The target was a DUF1330 domain-containing protein from Pseudomonadota.

Target sequence: MVTTPAPSWAGEAKPAAYAIVELDVRQPQDFAREFFPRVAEVFAKAGGTFLARPGAPTAVDGTPPGRVAVIRFDTREIAVATFASDAYREARKIGDRYADFRIFIVEGQVP

Starting binder sequence: MTLRELLREVAQHPKALRILERIAAFLSFFIPDDNPKLQRFLEIISKGRLSEEDKREIMQLIVDLAEEIGEEDGRRLFRFIERLMESVSQ

Predicted starting complex, target first:
Amino acid sequence: MVTTPAPSWAGEAKPAAYAIVELDVRQPQDFAREFFPRVAEVFAKAGGTFLARPGAPTAVDGTPPGRVAVIRFDTREIAVATFASDAYREARKIGDRYADFRIFIVEGQVP
Amino acid sequence: MTLRELLREVAQHPKALRILERIAAFLSFFIPDDNPKLQRFLEIISKGRLSEEDKREIMQLIVDLAEEIGEEDGRRLFRFIERLMESVSQ
């Protein structure tokens, strides 16, 4: 993170960040039993919000992944740190047994 | 403590909606997207605000859906909710 700290009373105009999680879940019940609670807890502790739960997207063009989740974080830095965290990486070792992942983070517009 | 009693605590939690959206996501791995109870649950939480009637309806929807996924996975849901209550309080 390359920012000057603002005083706690000052407004901050950083945009939110959105993690786009593409999933192909091979074993959905095992994914839910073994992986999803762990990663949902990691996101909760980071202040992450599911704007779209991991569900089947509606195709517009091409073949979409089986499921997509969208998770909002307060800043890009928080989102990046969450996915780089030991807690996330340990959860992913379990998740990798049951699903294939493609994840990327985009920033929204300044509010 | 029962699932209903735990859900009563969720309903009073300041971050109830954050907990409820994760419950819905967990259930969606077991329950088809077109299930009427799951759809109703999702509809209620999409409002962004819960009336007292909404809270009562959601509790019953989750109890019913937990029965549909079976006793063992219902217990997993219970433990998941307990951990969520701790995680969003931090």

All structures and binding effects described here were predicted by computation, and none was measured in an experiment.

The first candidate, R to I at position 83, had lower predicted affinity than the starting binder. On helix 5, binder R83 had both rested against target E41 and formed a salt bridge with it. Isoleucine kept the contact but had no charge to pair with the carboxylate, which probably explained the loss. The starting binder remained the working design.

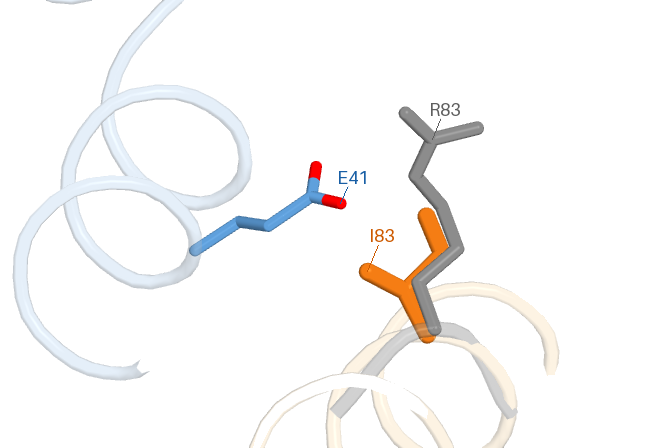
R to I at position 83 beside target E41, with the old side chain in gray, the new one in orange and target residues in blue. Dashes in these pictures mark polar contacts in a single prediction; only those that persist from model to model count as bonds in the text.

The candidate with R to W at position 76 was dropped, as it was predicted to bind far worse. Tryptophan still lay against target R33 and removed a close pairing of positive charges, while binder E72 gained a salt bridge to R33. Across on helix 2, however, contacts with target T49, A40 and P37 were lost, so the bulky indole may have disturbed how the binder sat.

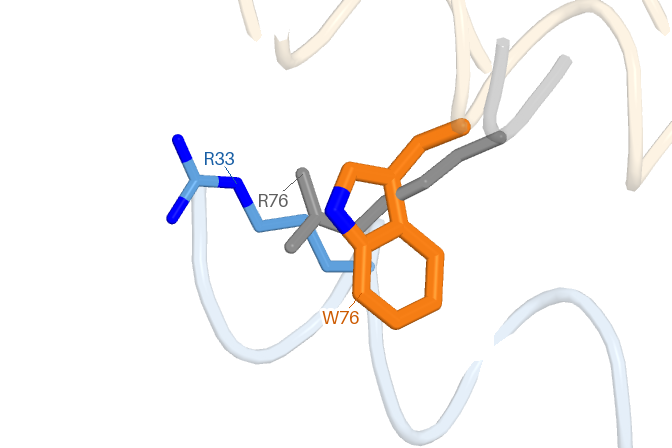
R to W at position 76, shown with target R33.

When F to W at position 29 was combined with F to I at position 80, computed affinity fell sharply. Binder F29 had nestled among target P28, F31, A32, F36, P54 and R67, and binder F80 had covered target F36, P37 and A40. The candidate could not be placed reliably on the target, and neither substitution could be blamed separately.

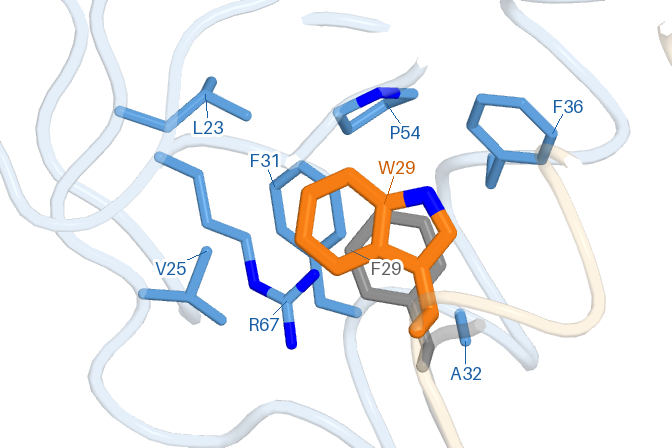
F to W at position 29 among target L23, V25, F31, A32, F36, P54 and R67.

F to H at position 80 made predicted binding much weaker. Histidine held on to target P37 but no longer met F36 or A40. A polar ring presumably made a poor partner for this hydrophobic face of the target helix.

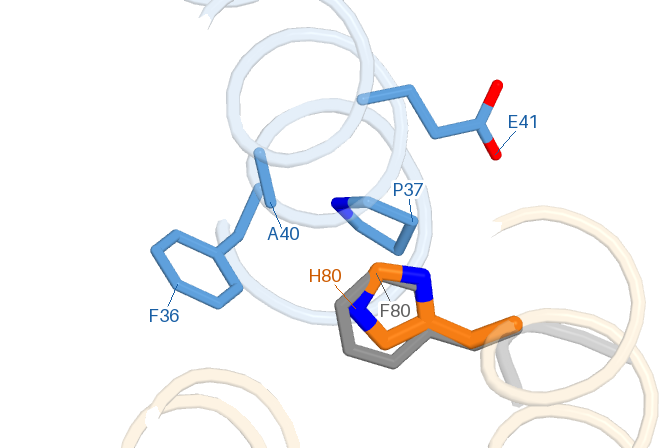
F to H at position 80, with target F36, P37, A40 and E41.

With D to Q at position 33, modelled affinity was far lower than the working design's. Binder D33 had reached from a loop to form a salt bridge with target R53, which a neutral amide cannot do. The missing charge was a plausible cause, though the resulting complex was too uncertain to inspect.

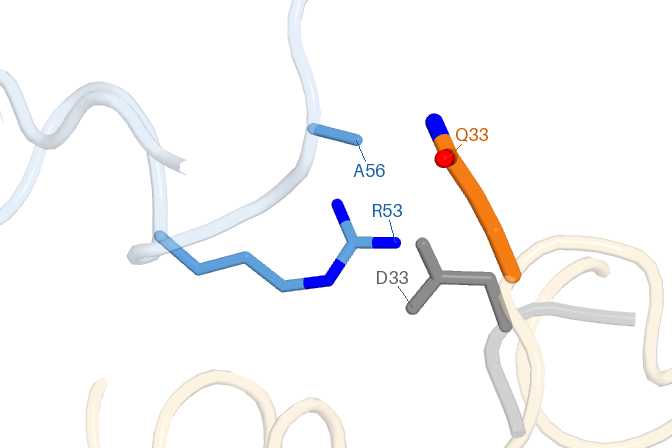
D to Q at position 33 near target R53 and A56.

The candidate carrying D to S at both positions 33 and 73 was set aside, with much worse binding expected. It removed the acidic partner of target R53 in the loop and that of target R33 on helix 5. No dependable binding arrangement emerged, and the cost of losing binder D73 alone remained unknown.

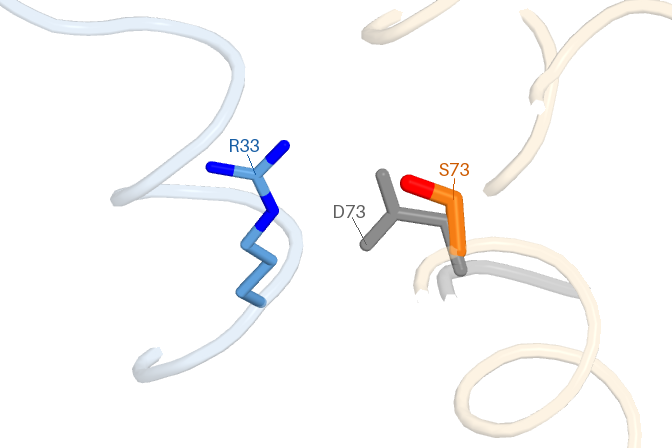
D to S at position 73 beside target R33, with the candidate laid onto the earlier design's pose.

Where R to W was made at position 18, predicted affinity was preserved. This helix 2 position traded a hydrogen bond to target T49 for packing against target A44, while binder R22 and R83 each lost some packing. The gain and losses may have cancelled, and the working design stayed as it was.

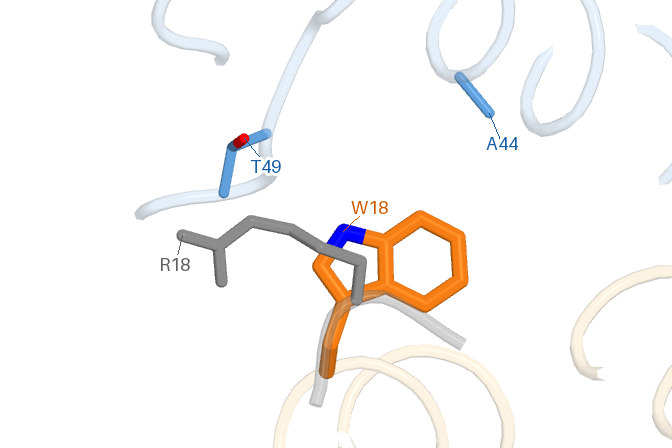
R to W at position 18, with target A44 and T49.

R to N at position 18 made computed binding stronger. Asparagine only grazed target T49, so the old hydrogen bond appeared dispensable. Further along helix 2, binder E21 gained a salt bridge to target R53 and binder A25 settled against the same arginine, suggesting that the shorter side chain let the helix seat better. N18 entered the working design.

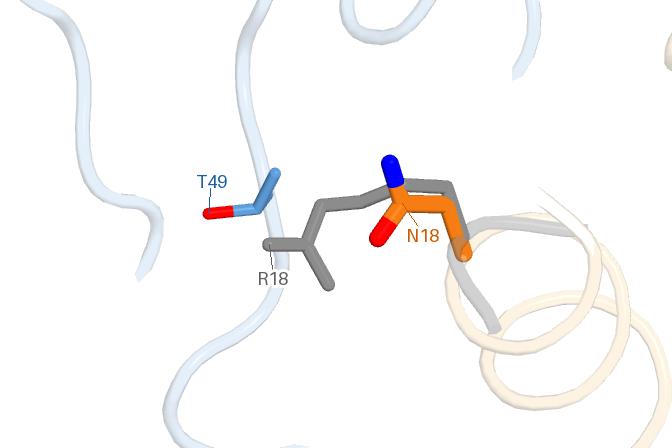
R to N at position 18 next to target T49.

The candidate with S to I at position 87 showed higher predicted affinity than the working design. Near the end of helix 5, serine had touched only target K45, whereas isoleucine spanned target E41, A44 and K45. Its branched hydrocarbon probably suited the alanine methyl and the aliphatic stems of the charged residues. I87 was carried forward with N18.

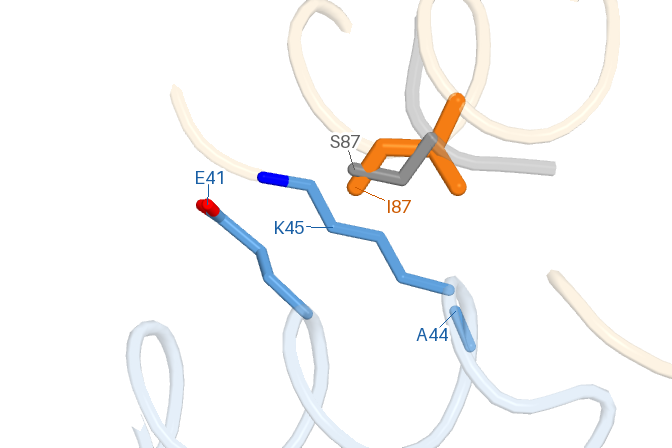
S to I at position 87, with target E41, A44 and K45.

E to G at position 21 was discarded for worse predicted binding. In the working design, binder E21 now only brushed target R53, and glycine made no lasting contact at all. Neighbouring binder R22 also lost its packing and backbone hydrogen bond with target A40, so part of the cost may have been indirect.

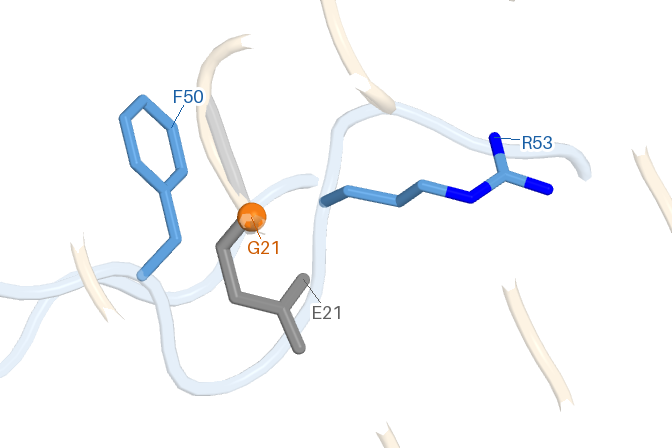
E to G at position 21 near target F50 and R53.

With L to E at position 42 and I to E at position 87, modelled affinity dropped steeply. On helix 3, binder E42 formed a salt bridge with target R53, as did binder D33. Binder E87 paired with target K45, but lost target A44 and brought its negative charge close to target E41. Repulsion and lost hydrophobic packing may have outweighed the ion pairs, although the substitutions were not tested apart.

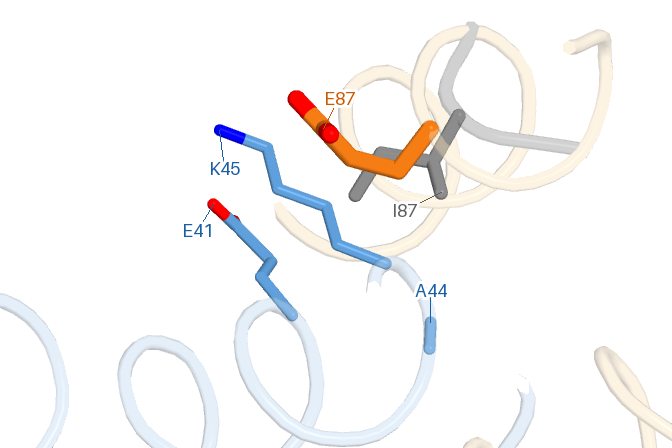
I to E at position 87 among target E41, A44 and K45.

F to L at position 29 made expected binding weaker. Leucine retained target F31, A32 and F36 but fell short of P28, P54 and R67, and binder R22 lost its hold on target A40 and F50. Hydrophobicity alone seemed insufficient here without the reach and shape of the phenyl ring.

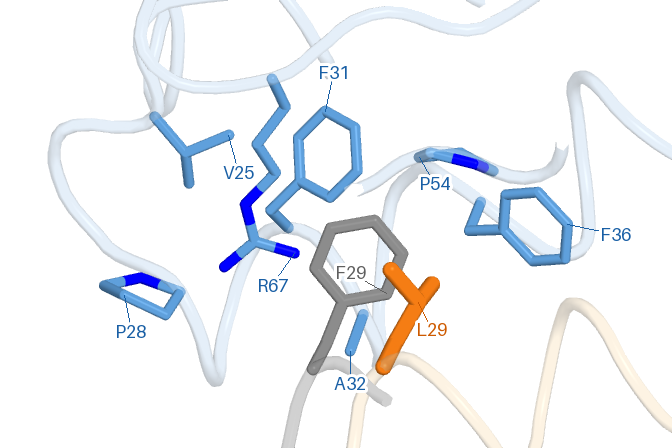
F to L at position 29, with target V25, P28, F31, A32, F36, P54 and R67.

The candidate pairing L to Y at position 42 with F to L at position 80 had predicted affinity similar to the working design's. Tyrosine stayed against target R53, while leucine kept only target P37. Helix 2 gained contacts with target P54 and R67 and lost others with A40 and P37. Leucine's nonpolar character, or compensation elsewhere, may explain why this fared better than histidine at position 80. Neither substitution was kept.

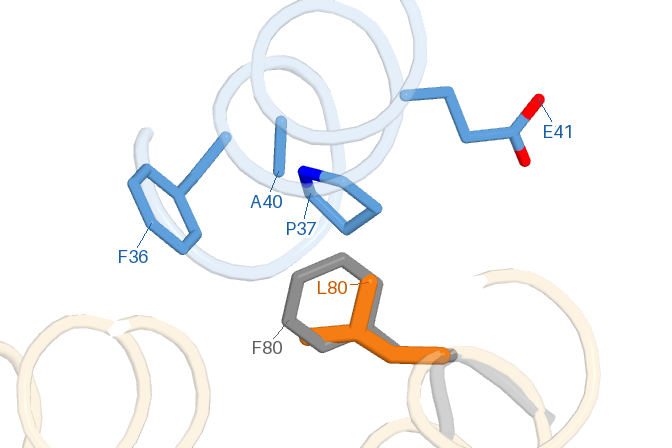
F to L at position 80 beside target F36, P37, A40 and E41.

The candidate with E to G at position 21 and R to F at position 22 was a keeper, predicted to bind better. Binder R22 had hydrogen-bonded to the backbone of target A40 and G48 while lying against A40, A44 and F50. Phenylalanine gave up those bonds and filled a largely nonpolar patch formed by target A40, F43, A44, G48 and F50.

Binder G21 scarcely reached target F50, and binder N18 and A25 gained packing as F26 and F30 lost some. Since the glycine alone had been unfavorable in the same background, the phenylalanine most likely drove the gain. Both substitutions joined the working design.

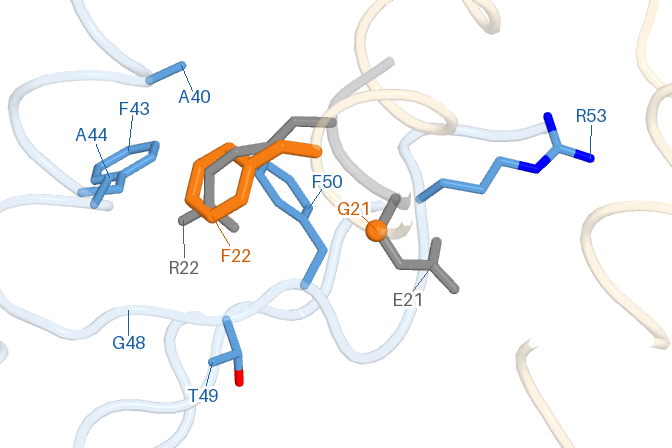
R to F at position 22 and E to G at position 21, with target A40, F43, A44, G48, T49, F50 and R53.

When F to M was made at position 22, computed affinity slipped. Methionine reached target A44 and F50 but left A40, F43 and G48. Contacts shifted along helix 2, including the loss of a hydrogen bond from binder S28 to target R53. A flexible chain apparently filled the patch less well than a broad ring, and F22 stayed.

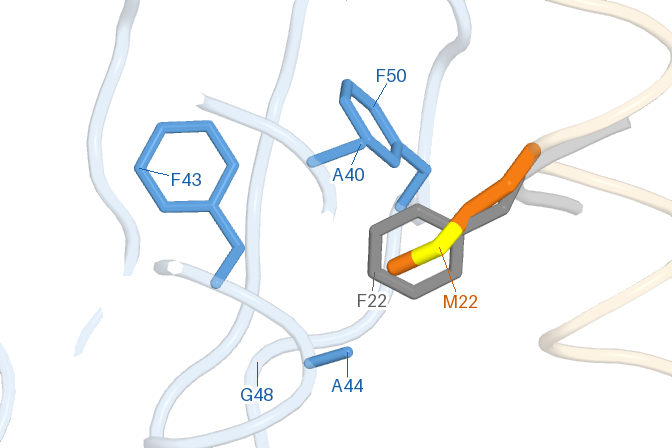
F to M at position 22 among target A40, F43, A44, G48 and F50.

L to V at position 84 made no real difference to predicted binding. This helix 5 leucine had only skimmed target A44, so little seemed to be at stake when the shorter valine withdrew. Binder A24 picked up a contact with target R53, but the substitution was not retained.

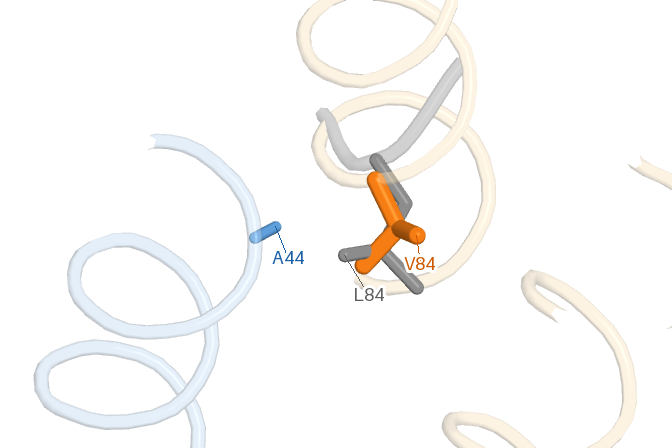
L to V at position 84 near target A44.

For L to F at position 38, modelled affinity was about level with the working design. The ring turned a glancing contact between helix 3 and target R53 into fuller packing. The contacts did not explain why this brought no benefit, and L38 remained.

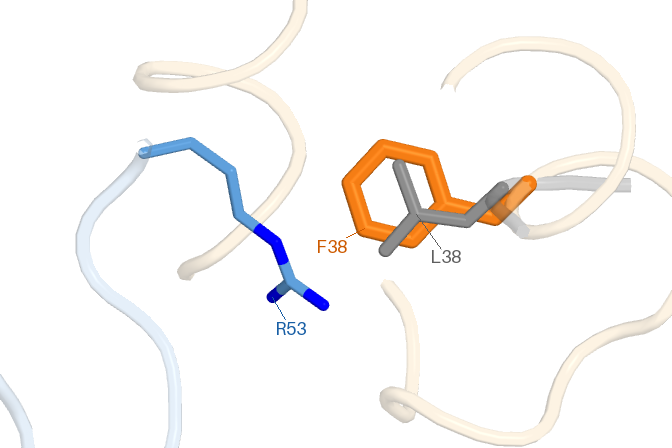
L to F at position 38 beside target R53.

The candidate with R to Y at position 76 offered neither gain nor loss in predicted binding. Tyrosine lay against target R33 without the like-charge pairing, and binder E72 gained a salt bridge there, while binder F29 lost target P28. An aromatic ring was therefore tolerable here, and tryptophan's poor showing may have reflected its size or the earlier background. R76 was retained.

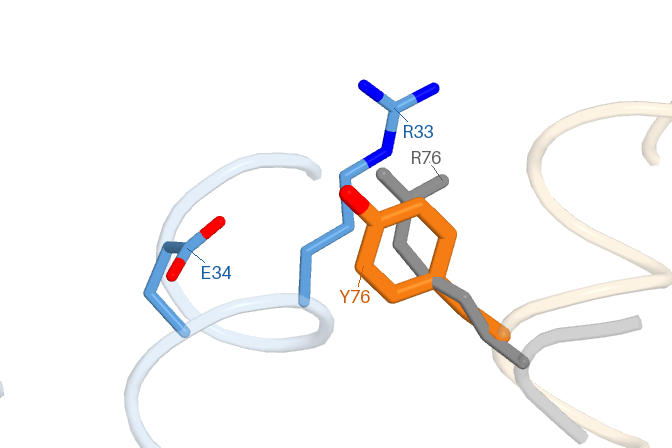
R to Y at position 76, with target R33 and E34.

The best design overall carried N18, G21, F22 and I87. It was predicted to bind far better than the starting binder, with a confidently modelled interface.

Final binder sequence: MTLRELLREVAQHPKALNILGFIAAFLSFFIPDDNPKLQRFLEIISKGRLSEEDKREIMQLIVDLAEEIGEEDGRRLFRFIERLMEIVSQ

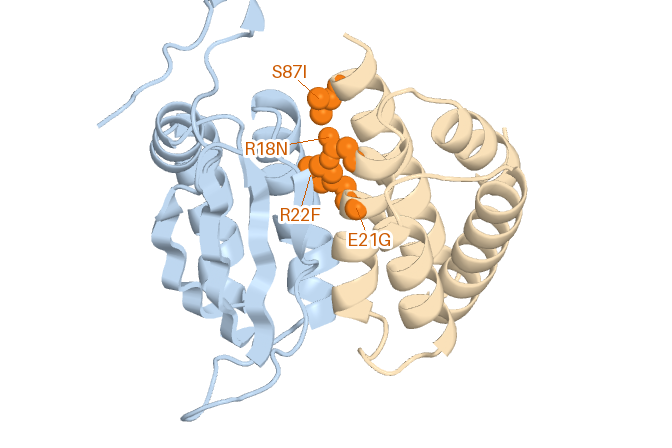
The final complex, with the target in pale blue, the binder in pale orange and side chains that differ from the start as orange spheres.

Taken together, the predictions favored a hydrophobic face on binder helix 2, anchored by phenylalanines: F22 on the patch around target F43, A44 and F50, and F29 among target F31, F36 and P54. Binder A25, F26 and F30 completed that face, and S28 hydrogen-bonded to target R53 and R67. A short, neutral asparagine did best at position 18. On helix 5, the preference was for nonpolar side chains, with F80 over target F36, P37 and A40, and I87 against target E41, A44 and K45.

Around this core, the predictions favored an acid at binder position 33 for target R53 and an arginine at position 83 for target E41. Binder D73 also paired with target R33, though it was never varied alone. They disfavored removing the charges at 33 or 83, swapping the anchoring rings for aliphatic chains, and placing histidine at 80, tryptophan at 76, glycine at 21 without F22, or glutamates at 42 and 87 together.